# Side-chain substitutions in a minibinder against a streptococcal PRD domain-containing protein

The target was the M protein trans-acting positive regulator PRD domain-containing protein of Streptococcus agalactiae, possibly represented here by a single domain. Its site was a mostly helical surface of aliphatic and aromatic side chains interspersed with polar and charged ones, which a 63-residue minibinder met mainly through its second and third helices.

Target sequence: LTISALLECLHKIIDRLYYFIPDFYFLNTSRLSYSKDLYHLLDKGLADIFNLKGGNFTFSKHETVLLTMQLSNLIETFLAPLSVYVISSSNIRLQTYQVMLNQYFTSKIAEFFFVNYQTTQIDEKLLKKADIIIAERRYISSLKNDSGVAIQDILEIGMNNKQYHELLLQAIIEKRDQKVFEYISKMKHKIL

Starting binder: NFDKEIQKMLKKLKKLKSPDARALYKFFEKHYEKPKKNPPYSELFLSLMKFIFKIFMAIEEKK

Predicted complex (target, then binder):
């Protein structure tokens, strides 16, 4: 039950506010990993709700951070894997990267598509739907990149596996955070 | 107004078969009466529940 952790968090906050209990928990939120963009969206949204009601019932920063983390976890269970295209003129390089990338990333986080641009005609409409493009510099220079697609040089992935995996992991995390934020932003717009 | 808004959300949740929809239904049903008896708290509860309900319904529609 993916919503249960969110509901437990809300239950504790509601009980604290209902009984007028101060937030006694000290939590160093600077050490927690959470989407700052989603936090600001939630913090503003909750403030708007409570300011309109004129109450003393407000969330603490710690409560808002925890709610952000639980909401992100819930949304992530419904996100499709990121679409990552790996594009090269070398089948040997593509095979090497396929082995390497499948060792480090689960198919739930990212789905990798390995394409040789000299043997396969790549549909530009399909590339516009990609979340990340990893390609040779020559191919990258021929692309017109729309906003929202992260492009990485394939040579940066291949030589120092630890450094390149950290860079790709960071790009994946940033893109997933962007997707969660966009999902919530669309939802707020449609509902408001 | 409080009863009307809560019952409207409960009715929509009851039509959904997902385990998360049932969990949210039980959460609203369990905590509904306490805020009803305390008007400042009921306004807070309603606002939070409407916010969570809108998020949940958008997620369910997208699947």
């Amino acid at each position: 039950l993916t919503i249960s952790a969110l509901l437990e968090c809300l239950h504790k906050i509601i009980d604290r506010l209902y009984y007028f209990i101060p937030d006694f928990y000290f939590l160093n939120t600077s050490r927690l990993s959470y989407s700052k963009d989603l936090y600001h969206l939630l913090d503003k949204g909750l403030a708007d709700i409570f300011n309109l009601k004129g109450g003393n019932f407000t969330f603490s920063k710690h409560e808002t951070v925890l709610l952000t983390m639980q909401l992100s976890n819930l949304i992530e269970t419904f996100l499709a894997p990121l679409s990552v295209y790996v594009i090269s003129s070398s089948n040997i390089r593509l095979q090497t990267y396929q082995v390497m990338l499948n060792q480090y990333f689960t198919s739930k986080i990212a789905e990798f598509f390995f394409v040789n641009y000299q043997t396969t005609q790549i549909d530009e409409k399909l590339l516009k739907k990609a979340d990340i493009i990893i390609a040779e510099r020559r191919y990258i220079s021929s692309l017109k990149n729309d906003s929202g697609v992260a492009i990485q040089d394939i040579l940066e992935i291949g030589m120092n596996n630890k450094q390149y995996h950290e860079l790709l992991l960071q790009a994946i995390i940033e893109k997933r955070d962007q997707k969660v934020f966009e999902y919530i932003s669309k939802m707020k717009h449609k509902i408001l | 107004n409080f009863d009307k808004e809560i019952q409207k959300m409960l009715k929509k949740l009851k039509k959904l078969k997902s385990p998360d929809a049932r969990a949210l239904y039980k959460f609203f049903e369990k905590h509904y009466e306490k805020p009803k008896k305390n008007p400042p708290y009921s306004e807070l509860f309603l606002s939070l529940m409407k916010f969570i309900f809108k998020i949940f319904m958008a997620i369910e529609e997208k699947k």

All structures, and the effects of all sequence changes, were computed rather than measured. Each candidate was made from, and compared with, the best design so far, called the working design. Substituted residues belong to the binder, and the residues they touched belong to the target.

## Asp20Asn/Tyr41Phe/Ile55Val

In the starting binder, Asp20 hydrogen-bonded to the target's Thr2 and Ile3. Tyr41 lay against Leu17 and Tyr18 and hydrogen-bonded to the Ile14 backbone, while Ile55 touched Leu71.

Predicted binding was essentially unchanged, and the candidate was set aside. Asn20 lost the hydrogen bonds, Phe41 traded its own for nonpolar contact with Ile14 and Phe57, and Val55 only grazed Leu71 and Met187. Gains and losses may have cancelled.

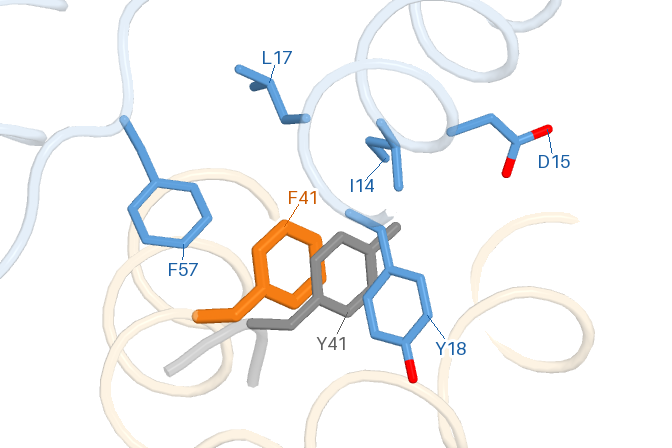
Tyr41Phe beside target Ile14, Leu17, Tyr18 and Phe57, with the old side chain gray, the new one orange and target residues blue. These views use one predicted model apiece and draw its polar contacts as dashes; the text counts only contacts that most of the models share.

## Lys62Arg

Lys62, near the end of the third helix, rested against the target's Tyr183. Arginine made no appreciable difference to predicted binding and was not kept. It also reached Met187, but its positive charge sat near Lys186, possibly offsetting that gain.

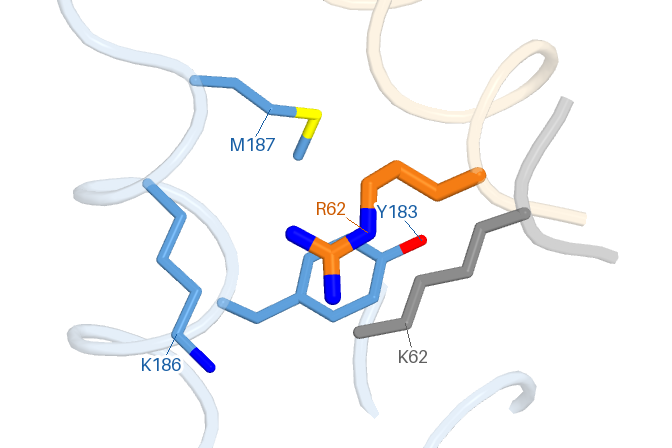
Lys62Arg with target Tyr183, Lys186 and Met187.

## Ile52Val/Lys62Arg

This candidate shortened Ile52, which touched the target's Leu10, and again replaced Lys62 beside Tyr183. It was about as good a predicted binder as the starting design, which stayed in place. Its position on the target was too uncertain for contacts to be read.

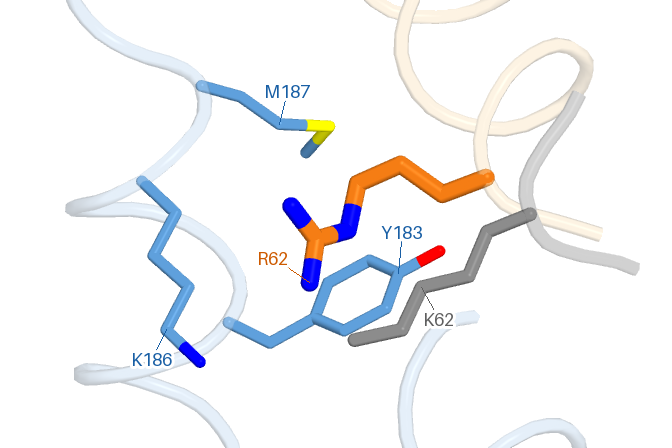
Lys62Arg of the double substitution, near target Tyr183, Lys186 and Met187.

## Ser47Pro/Leu48Phe

In the third helix, Ser47 met the target's Ile49, and Leu48 met Ile14 and Phe59. The pair was expected neither to help nor to hurt and was dropped. Proline usually strains a helix, but without a reliable model of the complex, neither new residue could be assessed.

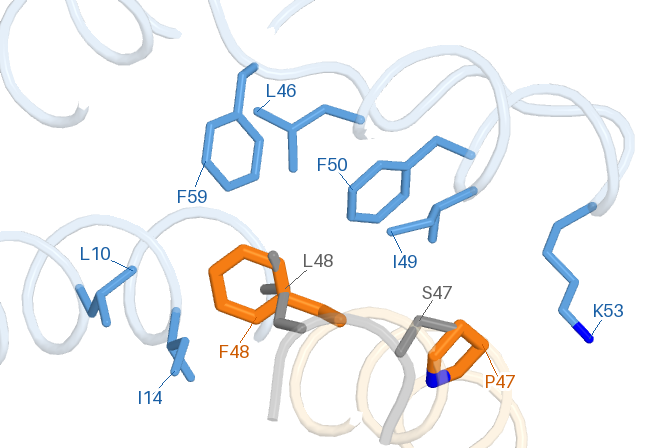
Ser47Pro and Leu48Phe among target Ile14, Ile49, Phe50 and Phe59.

## Lys34Arg/Ile55Val/Ile59Met

Lys34, in the second helix, touched the target's Tyr18 and hydrogen-bonded to Tyr19. Ile55 contacted Leu71, and Ile59 contacted Leu74 and Phe78.

Predicted binding stayed level, so the starting design was retained. Arg34 formed a salt bridge with Asp15 in place of the Tyr19 bond, Val55 moved against Leu74, Ile75, Phe78 and Met187, and Met59 kept its predecessor's partners. With the binder's Lys62 also leaving Tyr183, the interface seemed rearranged without net gain.

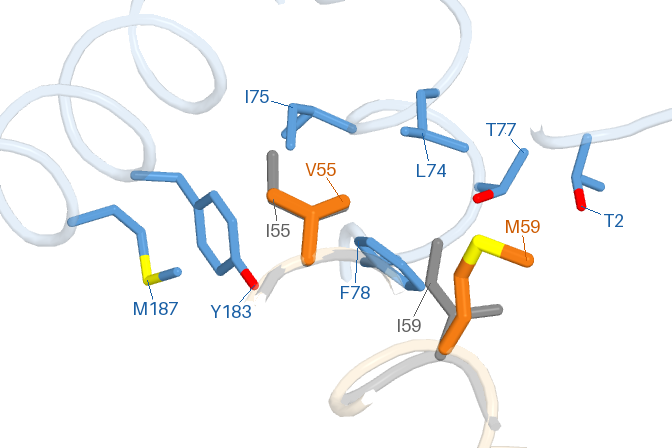
Ile55Val and Ile59Met near target Leu74, Ile75, Phe78 and Met187, with the old binder overlaid on the new pose.

## Glu61Lys/Lys62Val

Glu61 had no consistent partner on the target, while Lys62 touched Tyr183. Together, these substitutions were predicted to strengthen binding, and the candidate became the working design.

Lys61 lay along Lys190, and Val62 nestled among Tyr183, Lys186, Met187 and Lys190. Elsewhere, the binder's Phe51 gained Gly45 and Leu46, although a few other contacts were lost. A compact, uncharged residue at 62 may suit the hydrocarbon stems of the target's lysines, but neither substitution was tested alone.

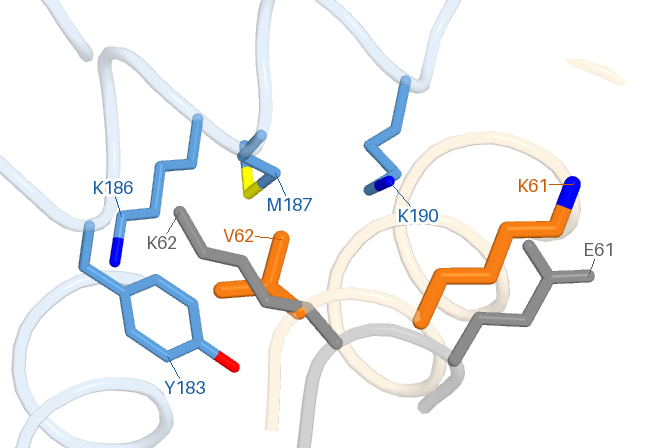
Glu61Lys and Lys62Val beside target Tyr183, Lys186, Met187 and Lys190, with the old binder overlaid on the new pose.

## Lys34Tyr/Phe45Tyr

Lys34 engaged the target's Tyr18 and Tyr19, and Phe45 touched Ile14 and Tyr18. Little changed in predicted binding, and neither tyrosine was carried forward. Tyr34 kept only Tyr18 and Tyr45 only Ile14, suggesting that the lost contacts were dispensable in this setting.

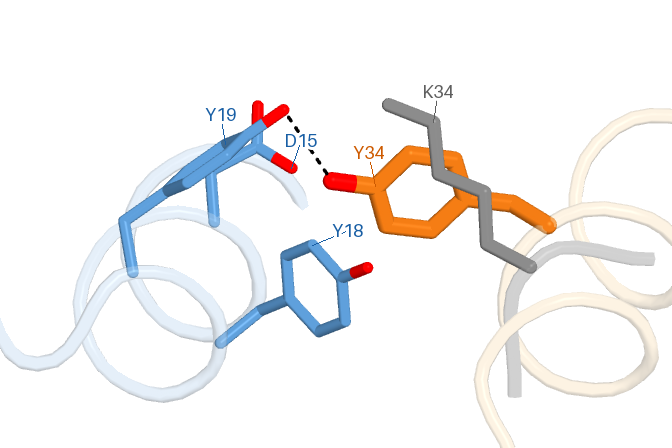
Lys34Tyr with target Asp15, Tyr18 and Tyr19.

## Leu24Ile/Lys30Leu/Phe51Asp

Leu24 and Lys30 only brushed the target's Leu7 and His11, respectively, whereas Phe51 sat against Leu42, Gly45, Leu46 and Ile49.

The candidate was a far poorer predicted binder and was discarded. No dependable pose was obtained. Replacing an aromatic ring with a carboxylate on a nonpolar patch was the likeliest cause, though the other substitutions may have contributed.

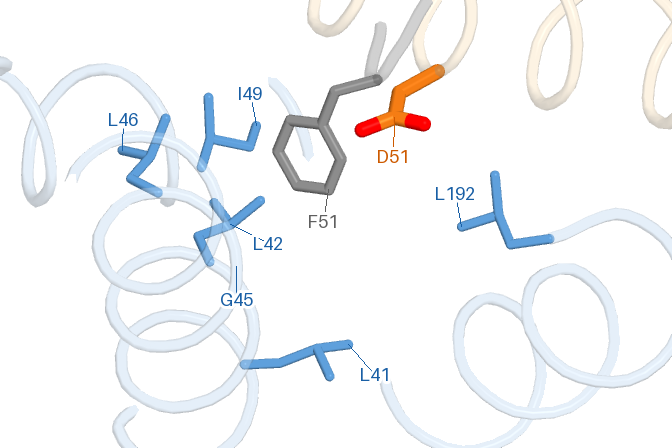
Phe51Asp facing target Leu42, Gly45, Leu46 and Ile49.

## Phe56Arg/Val62Leu

Phe56 covered the target's Ile3, and Val62 occupied the patch around Tyr183 and Met187. This pair was expected to hurt binding and was not adopted. The binder's placement was uncertain, so the reason remained speculative: arginine may have suited Ile3 poorly, or leucine may have fitted less well than valine.

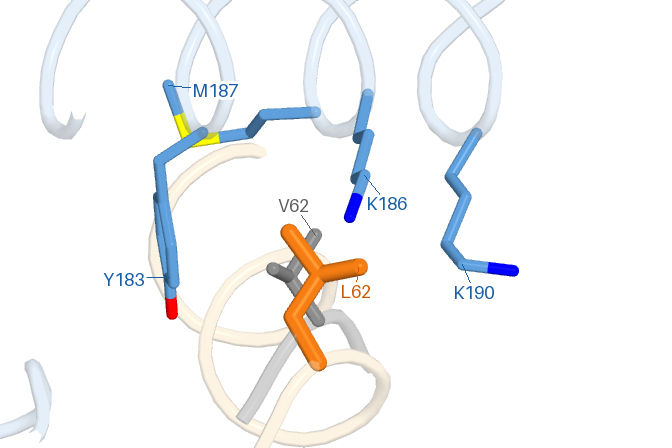
Val62Leu near target Tyr183, Lys186, Met187 and Lys190.

## Tyr41Phe

In the current working design, Tyr41 touched the target's Leu17, Tyr18 and Phe20, and no longer showed its hydrogen bond to Ile14. Removing its hydroxyl was predicted to boost binding greatly, and this became the new working design.

Phe41 lay against Ile14, Leu17 and Tyr18. The plain ring probably settled into this hydrophobic patch without the cost of burying an unpaired hydroxyl. The same substitution had brought no net gain in the first candidate, perhaps because its companions masked it or because tyrosine still made its hydrogen bond in that background.

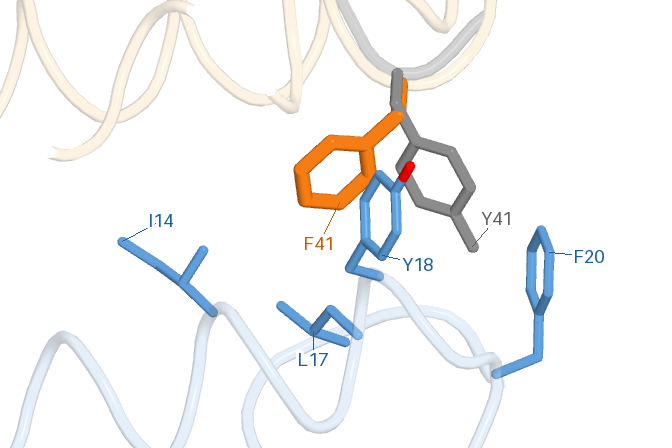
Tyr41Phe with target Ile14, Leu17, Tyr18 and Phe20.

## His31Glu/Pro35Val/Ile59Met

In the second helix, His31 touched the target's His11, and Pro35 made no lasting contact. Ile59 met Phe78, Tyr183 and Met187, with a backbone hydrogen bond to Tyr183.

Predicted binding was stronger, and all three substitutions entered the working design. Glu31 hydrogen-bonded to His11 despite the nearby negative charge of Asp15, Val35 reached Tyr18, and Met59 added Leu71 and Leu74. The binder's Lys34 switched from Tyr19 to a salt bridge with Asp15. Flexible methionine may have filled its hollow better, but it had also appeared in a neutral candidate, and the benefit could not be assigned to any one change.

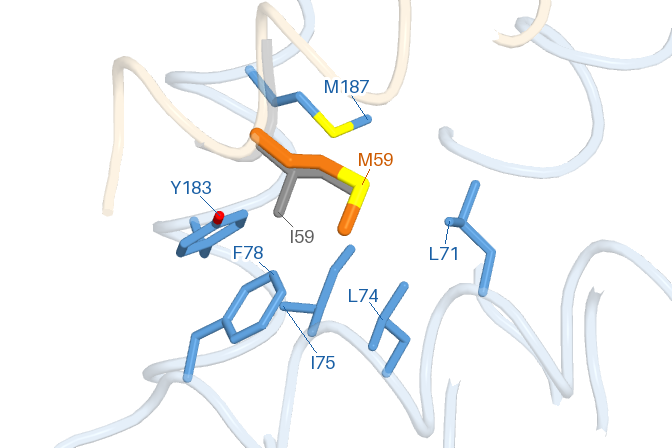
Ile59Met among target Leu71, Leu74, Phe78, Tyr183 and Met187.

## Leu44Met/Met59Tyr/Lys61Glu

Leu44 touched the target's Phe50, Met59 spanned the hollow between Leu71, Phe78 and Met187, and Lys61 lay along Lys190. The combination was predicted to weaken binding and was rejected.

Met44 added Lys53, and Glu61 formed a salt bridge with Lys190. Tyr59 gained Ile75 but lost Leu71 and Phe78, and the binder's Ile55 also left Leu71. The rigid ring may have disturbed the hydrophobic fit, and the new salt bridge was not enough to rescue the candidate.

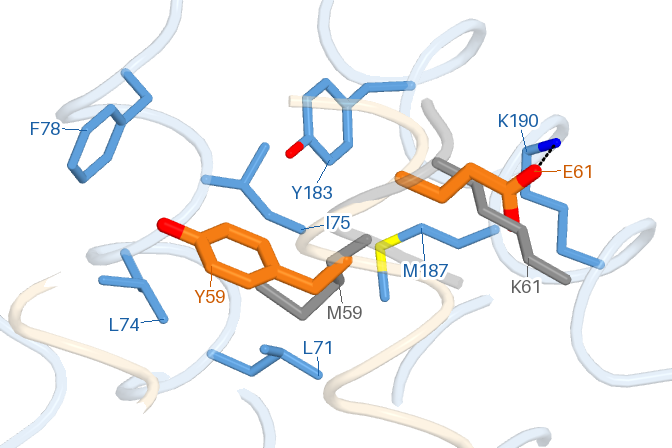
Met59Tyr and Lys61Glu near target Leu71, Phe78, Tyr183 and Lys190.

## Lys54Asn

Lys54 made only glancing contact with the target's Ile191. Asparagine left predicted binding much the same and was not retained. Its contact was equally faint, consistent with a peripheral position.

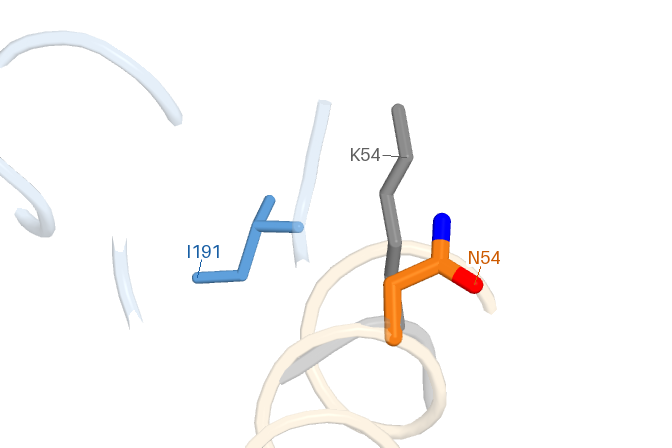
Lys54Asn beside target Ile191.

## Phe27Leu

Phe27, in the second helix, lay across the target's Leu7, Leu10, His11 and Ile14. With leucine there, predicted binding was much weaker, and phenylalanine stayed.

Leu27 reached only Leu10 and His11. The binder's Phe45, Ile55 and Met59 also lost packing against Ile14, Leu71 and Tyr183, respectively. The broad ring therefore seemed both to cover the target helix and to help seat the rest of the binder.

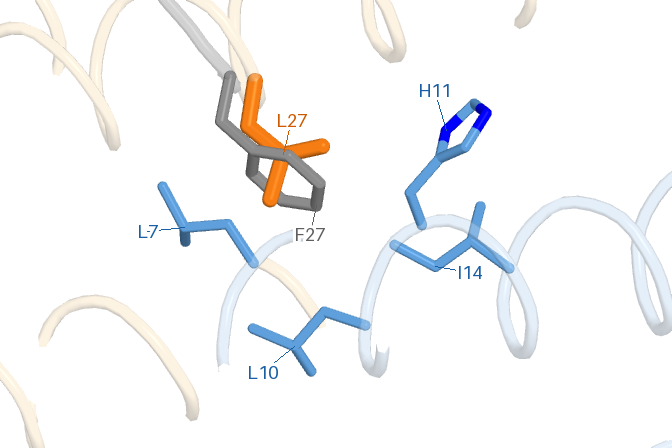
Phe27Leu with target Leu7, Leu10, His11 and Ile14.

## Lys34Phe/Phe41Trp/Lys54Ile

Lys34 paired with the target's Asp15, Phe41 rested on Ile14, Leu17 and Tyr18, and Lys54 skimmed Ile191. These substitutions were predicted to diminish binding sharply and were abandoned.

Phe34 exchanged the salt bridge for contact with Tyr18, and Ile54 met Ile191 more fully. Trp41 kept Tyr18 and gained Phe57 but left Ile14 and Leu17, while the binder's Phe27 also lost Ile14. Tryptophan may have been too bulky for this patch, although the lost salt bridge could also have mattered.

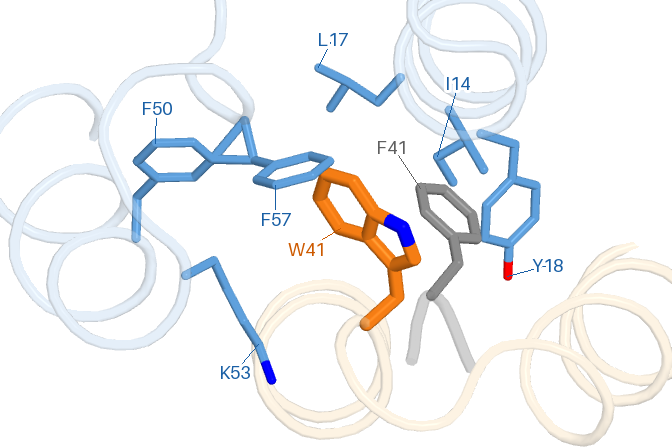
Phe41Trp near target Ile14, Leu17, Tyr18 and Phe57.

## Asp20Phe/Lys61Leu

Asp20 touched the target's Ile3, and Lys61 touched Lys190. The candidate was a poorer predicted binder, leaving the working design unchanged. The new Phe20 reached Leu74 and Phe78 as well as Ile3, while Leu61 largely withdrew from Lys190. These contacts did not clearly explain the decline.

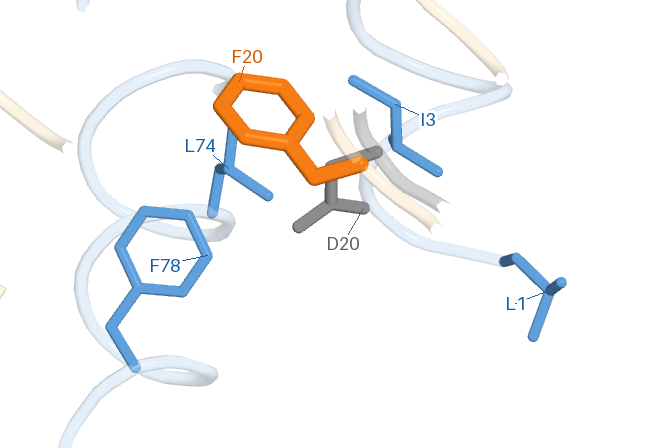
Asp20Phe with target Leu1, Ile3, Leu74 and Phe78.

## Phe45Asn/Ile55Val/Lys63Glu

Phe45 contacted the target's Ile14, Ile55 contacted Leu71, and the terminal Lys63 contacted Phe78. The set was expected to hurt binding severely and was not kept.

Asn45 scarcely reached Ile14, which the binder's Phe27 lost as well. Val55 kept Leu71 and added Ile191, and Glu63 lost hold of the target. Because Val55 had appeared in neutral candidates and Tyr45 had been tolerated, losing the ring at 45 was a plausible cause, though Glu63 could not be excluded.

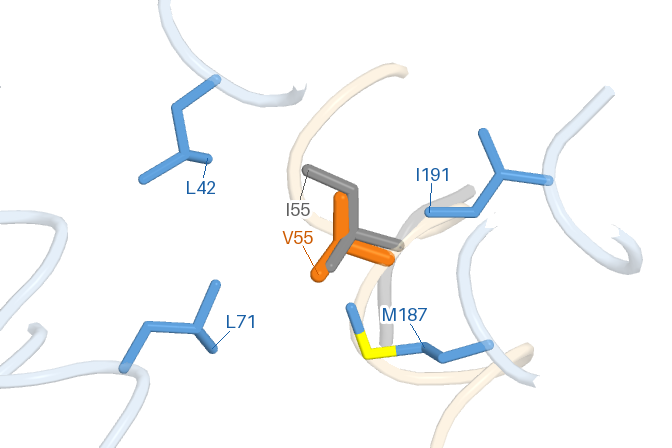
Ile55Val among target Leu42, Leu71, Met187 and Ile191.

## The final design

The best design overall carried His31Glu/Pro35Val/Tyr41Phe/Ile59Met/Glu61Lys/Lys62Val. Its predicted binding was far stronger than that of the starting binder, and its interface was modelled with confidence.

Final binder: NFDKEIQKMLKKLKKLKSPDARALYKFFEKEYEKVKKNPPFSELFLSLMKFIFKIFMAMEKVK

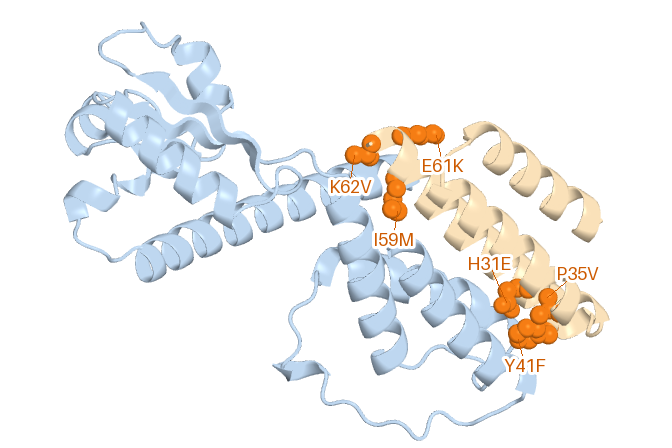
The final complex, with the target pale blue, the binder pale orange and side chains that differ from the start shown as orange spheres.

## What the target wants from a binder

The predictions favored close hydrophobic coverage of the target helix running from Leu7 to Tyr18. The clearest evidence, from single substitutions, was for phenylalanine at binder positions 27 and 41. Grouped substitutions also pointed to aromatic rings at 45 against Ile14, at 51 against the Leu42 to Ile49 patch and, less certainly, at 56 against Ile3.

At the binder's far end, the favored combination placed flexible Met59 among the target's Leu71, Leu74 and Phe78, compact Val62 against Tyr183 and Met187, and Lys61 along Lys190. In the second helix, it paired Glu31 with the target's His11, Lys34 with Asp15 and Val35 with Tyr18, although their separate contributions remained unknown. Position 54 accepted another polar residue.

The predictions argued against shrinking Phe27 or restoring the hydroxyl at 41. More tentatively, they disfavored polar or charged replacements for the rings at 45, 51 and 56 that left no aromatic surface, and bulkier residues at 41 and 59. An added salt bridge or extra hydrophobic contact did not by itself ensure stronger predicted binding, and candidates that loosened the packing around the target's Ile14 were among the poorest predicted binders.